Student: A tryptophan lies in the site this nanobody faces on a peptidylprolyl isomerase from Cafeteria roenbergensis.

The target is: MREALQAAADGGARGARSEELASATEFDTGAAFSVNTTFKPKRCSGQLASPGHRVRIHYVGKFVHDSKVFASSFHTGSVPYRMVLGDPSELEAWNVGIEGMCPNERRSIVSPWNMAYGAKGNAKVGVPPKADVKFFIELVSVSERPAPGFSHLAKSRSEDL

The starting nanobody is: QVQLQESGGGLVQAGGSLRLSCAVSGSTLGIYATDWYRQAPGKQRELVASLLRDGKTNYADSVKGRFTITRDNAKNTVYLQMNSLKPEDTAVYYCHAAAAIGPLGREEIHYWGQGTQVTVSS

Predicted starting complex, target first:
């Protein structure tokens, strides 16, 4: 556990770190959308991943059917991906599966195609039509405040309106 | 950190052959679309050959049937085999690699080599 976290914390673009993130417990194929925590730090410090907040994440994406890697933040300069959680332009599987993550938490997300790349797929990232996918996600950080222009996503959970 | 280094350029007689190599360091070649471009003096850089992650290839009409792009994932290297060379193939040849940033491919990261000179004498 600590060695894998240390490799990730080093911030280097190492194949061992990519393999370590992707080696989390496998879930059975054929299941509907599912999310499983594969690592959680003993102390959850800082802002949790919440709608409207900017998150920085590392990820590895694999096809369910053959486990081939199609995407990895470790192979594009080891720069964490930045997104606003809950933004409808992002993958639904990620918006659902990342919510509530603690900084440094890791999850695996198994997603049917209709919550991922859909019937069309995505040629830019090499995903064919109707591909079920699995993501391994590590949350690097969460912004303290909602991103500019996205405050309504954080407020949309209020029942007092 | 990701670097592309071309080699194999040089002077060759018309009708001859040459093989360019592009060694990739600091990352794994298999997630990149890889390309060869060329730029002759006084001309715009033009795409010569493309190799997509799934193995599909595309070629400029001017080189179709004469040039072949391949990759060797074990050596982390992309090749351009150039046959039946003509004086108009004279140019600096550049290796280029691109990968999607993020899960949707809305942003890309691009890497370029420094280029290798190919000169075809008549």
């Amino acid at each position: 556990m600590r060695e894998a976290l240390q490799a990730a914390a080093d911030g280097g673009a190492r194949g061992a770190r990519s393999e370590e993130l992707a080696s989390a417990t496998e879930f059975d194929t054929g299941a509907a959308f599912s999310v499983n925590t594969t690592f959680k730090p003993k102390r959850c410090s800082g802002q949790l991943a919440s709608p409207g907040h900017r998150v920085r994440i590392h990820y590895v994406g694999k096809f369910v059917h053959d486990s081939k890697v199609f995407a990895s933040s470790f192979h594009t300069g080891s720069v964490p991906y930045r997104m606003v959680l809950g933004d409808p332009s992002e993958l639904e599987a990620w918006n659902v599966g990342i919510e509530g993550m603690c900084p440094n938490e890791r999850r695996s997300i198994v997603s049917p195609w209709n919550m991922a790349y859909g019937a069309k797929g995505n040629a830019k990232v090499g995903v064919p039509p109707k591909a079920d996918v699995k993501f391994f996600i590590e949350l690097v950080s969460v912004s303290e405040r909602p991103a500019p222009g996205f405050s309504h996503l954080a407020k949309s959970r209020s029942e007092d309106l | 950190q990701v670097q592309l280094q071309e080699s194999g350029g040089g002077l060759v007689q018309a009708g001859g052959s040459l093989r360019l190599s592009c060694a990739v360091s600091g990352s794994t070649l298999g997630i990149y679309a890889t390309d060869w471009y060329r730029q002759a003096p006084g001309k715009q850089r033009e795409l010569v050959a493309s190799l997509l992650r799934d193995g599909k290839t595309n070629y400029a009409d001017s080189v179709k049937g004469r040039f072949t792009i391949t990759r060797d994932n074990a050596k982390n290297t992309v090749y351009l085999q150039m046959n039946s060379l003509k004086p108009e193939d004279t140019a600096v040849y550049y290796c280029h690699a691109a990968a999607a940033i993020g899960p949707l491919g809305r942003e890309e990261i691009h890497y370029w080599g420094q280029g290798t000179q190919v000169t075809v004498s008549s």

What meets that tryptophan?

Tutor: The target's W94 meets the binder's P103, in CDR3, which also rests against target Y81 and L91. Numbering runs sequentially along each chain, without an antibody scheme. Every structure and binding effect we discuss is computed, not measured.

Student: The first candidate combines Y32F, G102R and Y111H. Binder Y32 hydrogen-bonds to the backbone of target H75, G102 bonds through its backbone to target Y59, and Y111 grazes target T76 and G77. True or false: predicted binding weakens.

Tutor: True, and greatly. No reliable pose emerges, so the starting design remains the parent. Arginine may be too large for the glycine's place, but the three effects can't be separated.

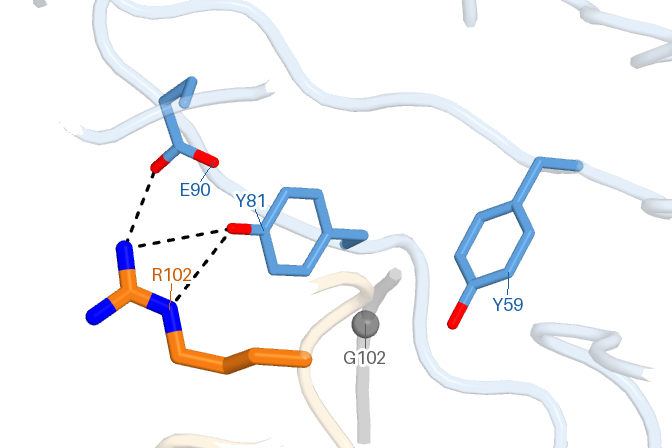
G102R is shown with the old residue in gray, the new in orange, and target Y59, Y81 and E90 in blue. Dashes in these pictures mark polar contacts in a single prediction; the discussion ignores those that don't recur across predictions.

Student: Y32A with P103M changes the tyrosine bonded to target H75 and the proline against target Y81, L91 and W94. Is the predicted effect enhancing, neutral or detrimental?

Tutor: Detrimental, so the parent stays. M103 keeps the backbone bond to target Y117 and contact with L91 and W94, but trades Y81 for F135. A32 only brushes target K124. Binder L29 gains packing on target V69, F70 and A71, while binder I31 and I109 leave target H75 and T76. Those losses may outweigh the gains, and either substitution could be responsible.

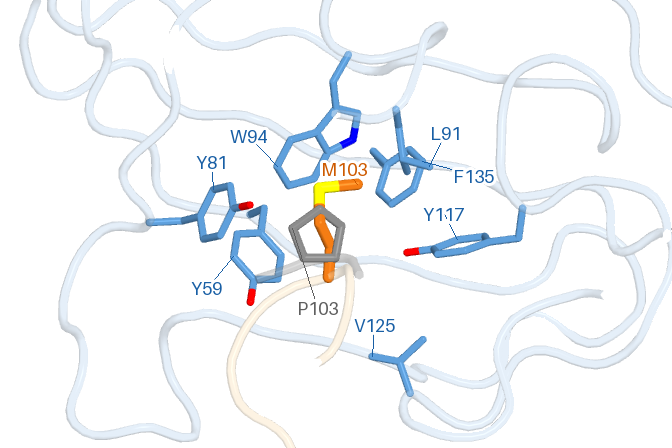
P103M is shown among target Y81, L91, W94, Y117 and F135.

Student: I'm thinking about G102I alone, at the glycine whose backbone bonds to target Y59. Worth it?

Tutor: Probably not; binding is predicted to fall sharply, and the binder finds no convincing placement. This position probably needs glycine's small size or backbone freedom, and branched isoleucine offers neither.

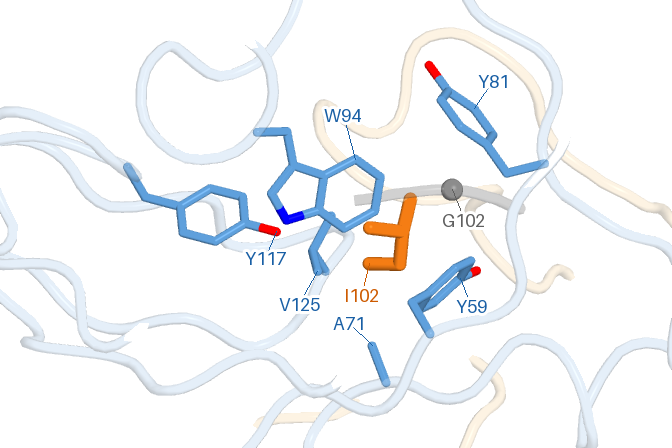
G102I is shown with target Y59, A71, Y81 and W94.

Student: Binder R106 forms a salt bridge with target E90 and hydrogen-bonds to Y81 and the S89 backbone, while binder Y111 skims target T76 and G77. Does R106P with Y111K make the binder stickier?

Tutor: No, it is predicted to be far less sticky, with no dependable pose. Proline removes the charge and constrains the loop, which could explain this, though Y111K may contribute.

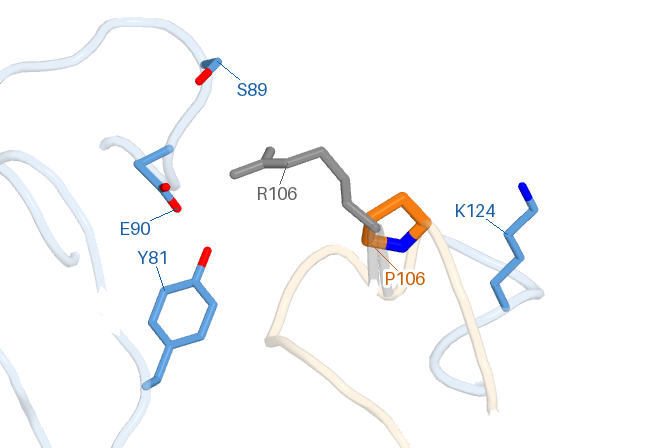
R106P is shown with target Y81, S89, E90 and K124.

Student: Next come G30N and L104Y. G30 has no lasting contact, while L104 lies against target E90 and L91 and bonds through its backbone to N122. True or false: the pair weakens binding.

Tutor: False, predicted binding strengthens, and this becomes the parent. Y104 keeps the leucine's contacts and adds hydrogen bonds to target E90 and the L91 backbone. N30 lightly touches target S72 and H75. The pose shifts, bringing binder L29, Y32 and P103 against target V69, K124 and Y59 respectively, while I31 and Y32 lose target H75 and G102 loses its bond to Y59. Tyrosine plausibly suits this spot by offering both a ring and a hydroxyl, but neither substitution is tested alone.

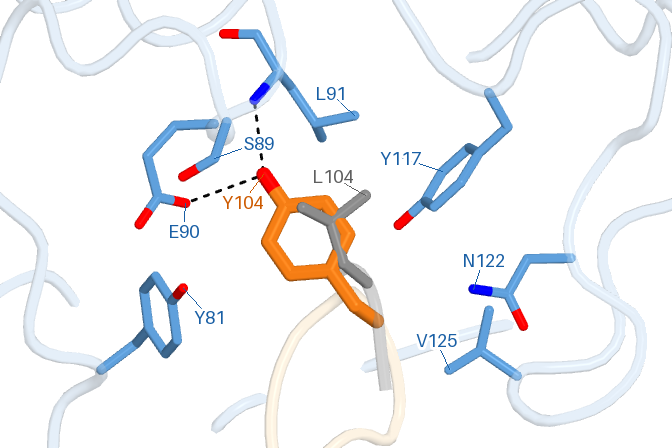
L104Y is shown with target E90, L91, Y117 and N122.

Student: How would you classify G105Q with E108W? Both old residues hold target K124, G105 by a backbone hydrogen bond and E108 by packing and a salt bridge.

Tutor: Strongly detrimental in the prediction, leaving no trustworthy pose. Tryptophan cannot pair with the lysine's charge, and glutamine may disturb a turn that relies on glycine. Neither carries forward.

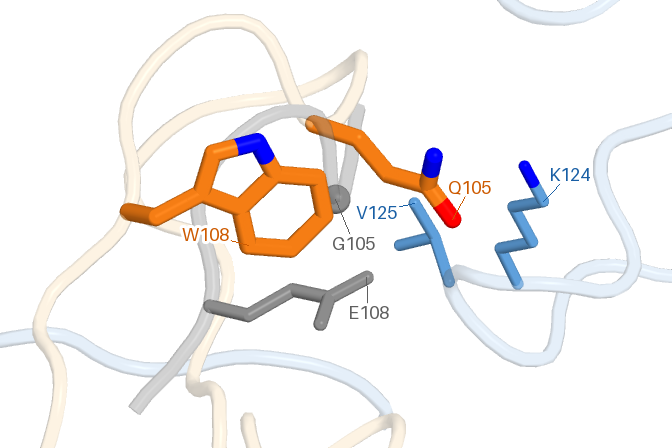
G105Q and E108W are shown with target K124 and V125.

Student: Are R53S, G105E and R106Y worth making together? In this parent, R53 bonds to the backbone of target V125, G105 bonds to target K124, and R106 just reaches target S89.

Tutor: Probably not; a large drop in binding is expected. There is no reliable complex to inspect. Removing two arginines and adding a glutamate might be unfavorable near target E90, but so might a changed loop shape.

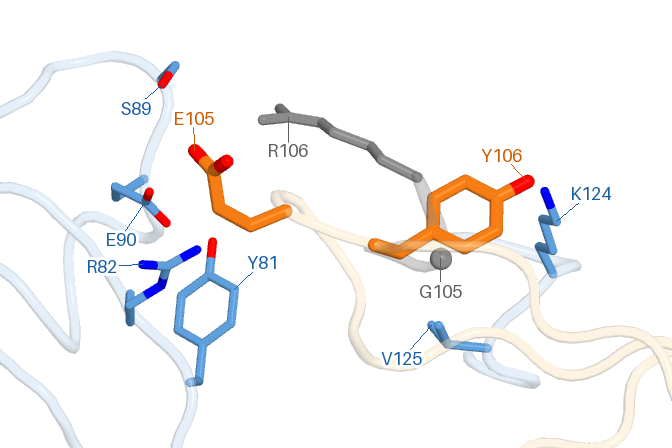
G105E and R106Y are laid onto the parent's pose, with target S89, E90, K124 and V125.

Student: Binder S27, in CDR1, makes only glancing contact with target H75. Does S27K make the binder stickier?

Tutor: Yes, it is predicted to be stickier, and K27 joins the parent. The lysine lies against H75, and binder I109 gains packing on target T76. The longer side chain probably covers histidine surface that serine can hardly reach.

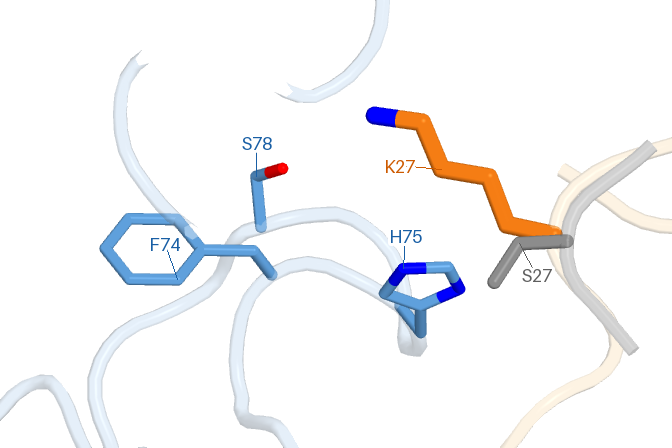
S27K is shown with target F74, H75 and S78.

Student: Binder Y32 now rests on target K124, and binder I109 on target T76. True or false: Y32E with I109H makes a weaker binder.

Tutor: True, much weaker by prediction, and no pose is credible. Glutamate near a lysine sounds attractive, but losing the aromatic ring may cost more than the charge offers. The histidine could also be at fault.

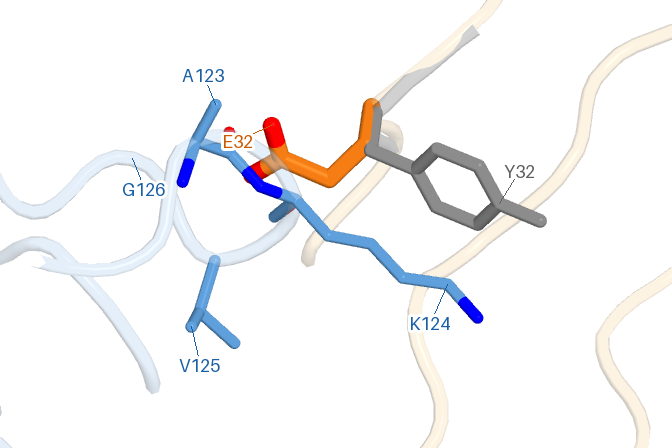
Y32E is laid onto the parent's pose, with target A123, K124, V125 and G126.

Student: Binder L29 sits against target V69, F70, A71, S72 and H75. Is L29T enhancing, neutral or detrimental?

Tutor: Detrimental to predicted affinity, so the parent keeps leucine. T29 still meets V69, F70 and H75 and adds a hydrogen bond to H75, but packing on A71 and S72 goes, as does binder R53's bond to the target K124 backbone. The new bond apparently doesn't repay those losses here.

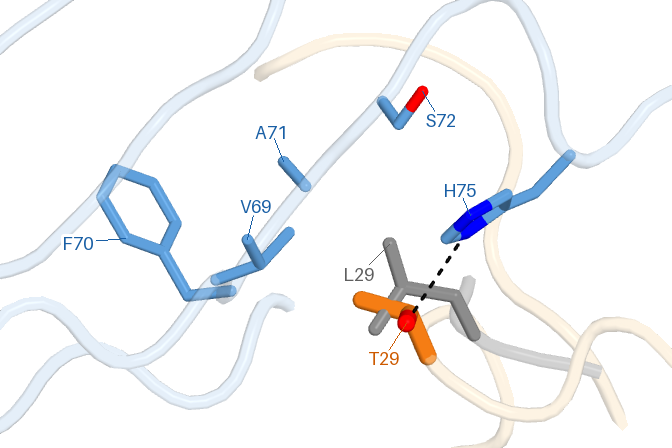
L29T is shown with target V69, F70, A71, S72 and H75.

Student: What about L29N, I101L and P103W? L29 covers that same patch, I101 contacts target T76, and P103 nestles against target Y81, L91 and W94. Worth it?

Tutor: Probably not; predicted binding falls steeply, with no well-defined pose. Tryptophan may overfill the proline's pocket, although the other substitutions cloud that reading.

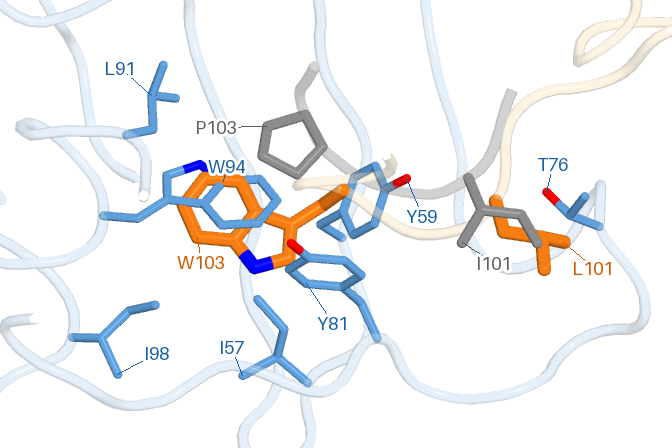
P103W and I101L are laid onto the parent's pose, with target Y59, T76, Y81, L91 and W94.

Student: Does L29N with I109P make it stickier? These replace the leucine on the target's V69 patch and the isoleucine on its T76.

Tutor: No, far less sticky, as modelled. The binder shifts, and neither new residue holds a stable contact. Binder K27 loses target H75, while Y32 and R53 lose target K124. Changing hydrophobic contacts in two loops at once may unseat the binder.

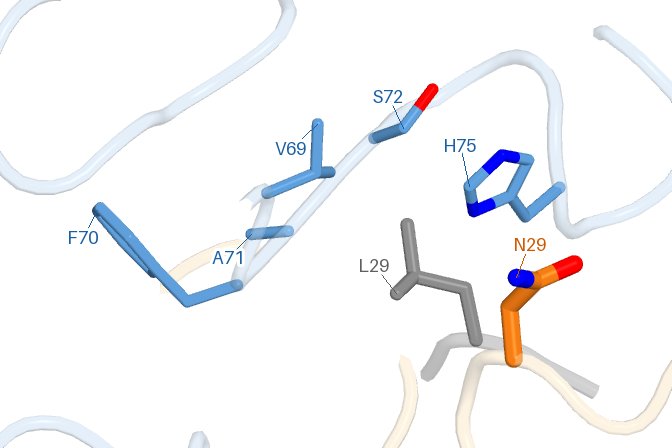
L29N is shown with target V69, F70, A71, S72 and H75.

Student: Consider L29T, Y32F and I109R, where the old residues lie against the target's V69 patch, K124 and T76 respectively. True or false: binding weakens.

Tutor: False, it is predicted to strengthen, and all three enter the parent. T29 contacts target V69, F70, A71 and H75, with a hydrogen bond to H75. F32 stays against target K124, and R109 bonds to the target T76 backbone. Since L29T alone is unfavorable, the gain probably comes from Y32F, I109R or the way the three fit together.

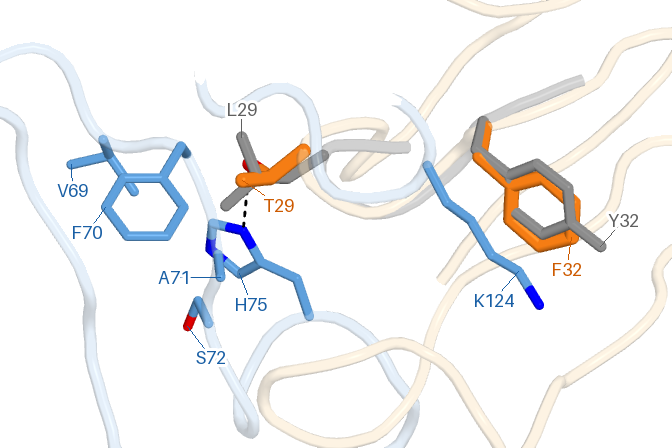
L29T and Y32F are shown with target V69, F70, A71, H75 and K124.

Student: How does P103S classify? The proline touches target Y81, L91 and W94, and its backbone bonds to Y117.

Tutor: Severely detrimental to computed affinity, so proline stays. The pose moves and S103 has no persistent contact. This single change suggests that the proline ring anchors the loop in a hydrophobic pocket that small, polar serine fills poorly.

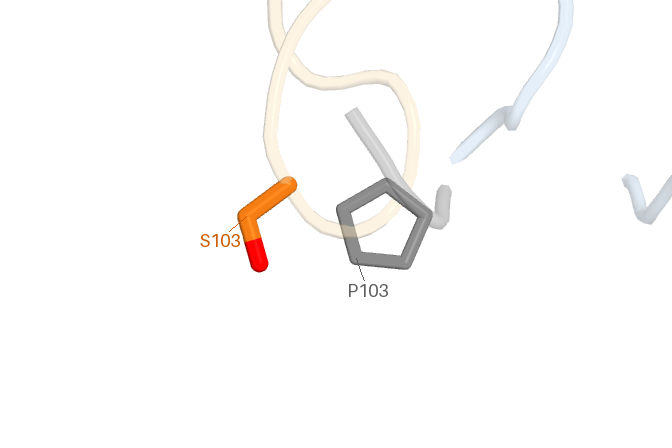
P103S is shown with the parent laid onto the candidate's pose.

Student: Is R53G with G105M and R106I worth it? R53 bonds to the target K124 and V125 backbones and lies along V125 and G126. G105 bonds to target K124, while R106 bonds to the target S89 backbone and pairs with E90.

Tutor: Probably not; a large loss of binding is predicted, and the placement becomes uncertain. Losing both arginines' polar contacts is a plausible cause, as is replacing the glycine. The parent stands.

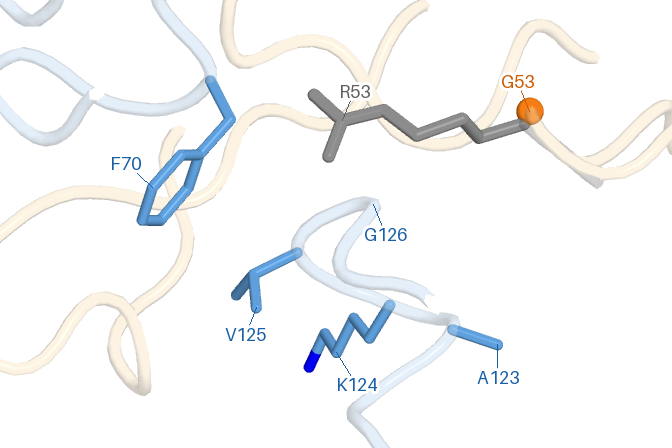
R53G is laid onto the parent's pose, with target F70, K124, V125 and G126.

Student: Which design comes out best overall?

Tutor: The one carrying S27K, L29T, N30 in place of G30, Y32F, L104Y and I109R. It is predicted to bind far better than the start, with a confidently modelled interface.

Its sequence is: QVQLQESGGGLVQAGGSLRLSCAVSGKTTNIFATDWYRQAPGKQRELVASLLRDGKTNYADSVKGRFTITRDNAKNTVYLQMNSLKPEDTAVYYCHAAAAIGPYGREERHYWGQGTQVTVSS

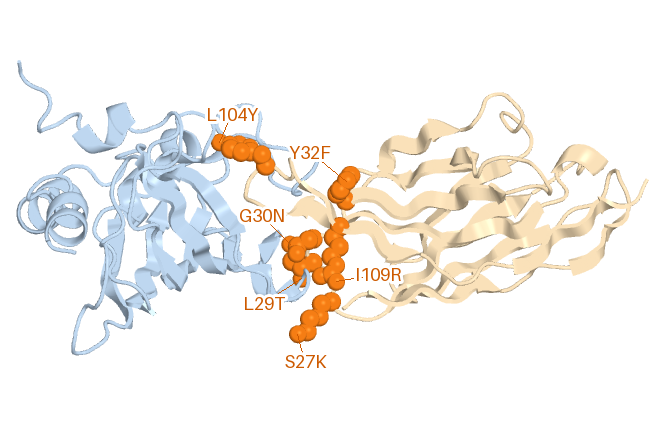
The final complex shows the target in pale blue and the binder in pale orange, with side chains that differ from the start as orange spheres.

Student: So what does this target want from a binder?

Tutor: The predictions favor proline at binder position 103, against target Y81, L91 and W94, preceded by glycine at 102, whose backbone bonds to target Y59 in the final design. Single substitutions support both. They also favor the design with tyrosine at 104, which ends up against target E90, L91 and Y117.

Around that core, binder G105 and E108 hold target K124, R106 pairs with target E90, and R53 bonds to the target's K124 and V125 backbones. These look worth keeping, though they are only ever changed in combinations.

At the edge, the predictions favor a long side chain such as lysine at 27 against target H75, and an aromatic ring at 32 against target K124. Binder N30 and R109 bond to the backbones of target S72 and T76. Position 29 appears to need packing on the target's V69 patch, with threonine favored only alongside F32 and R109. The things to avoid are bulk at 102, replacing the proline at 103, and combinations that remove G105 or the charged residues around the core.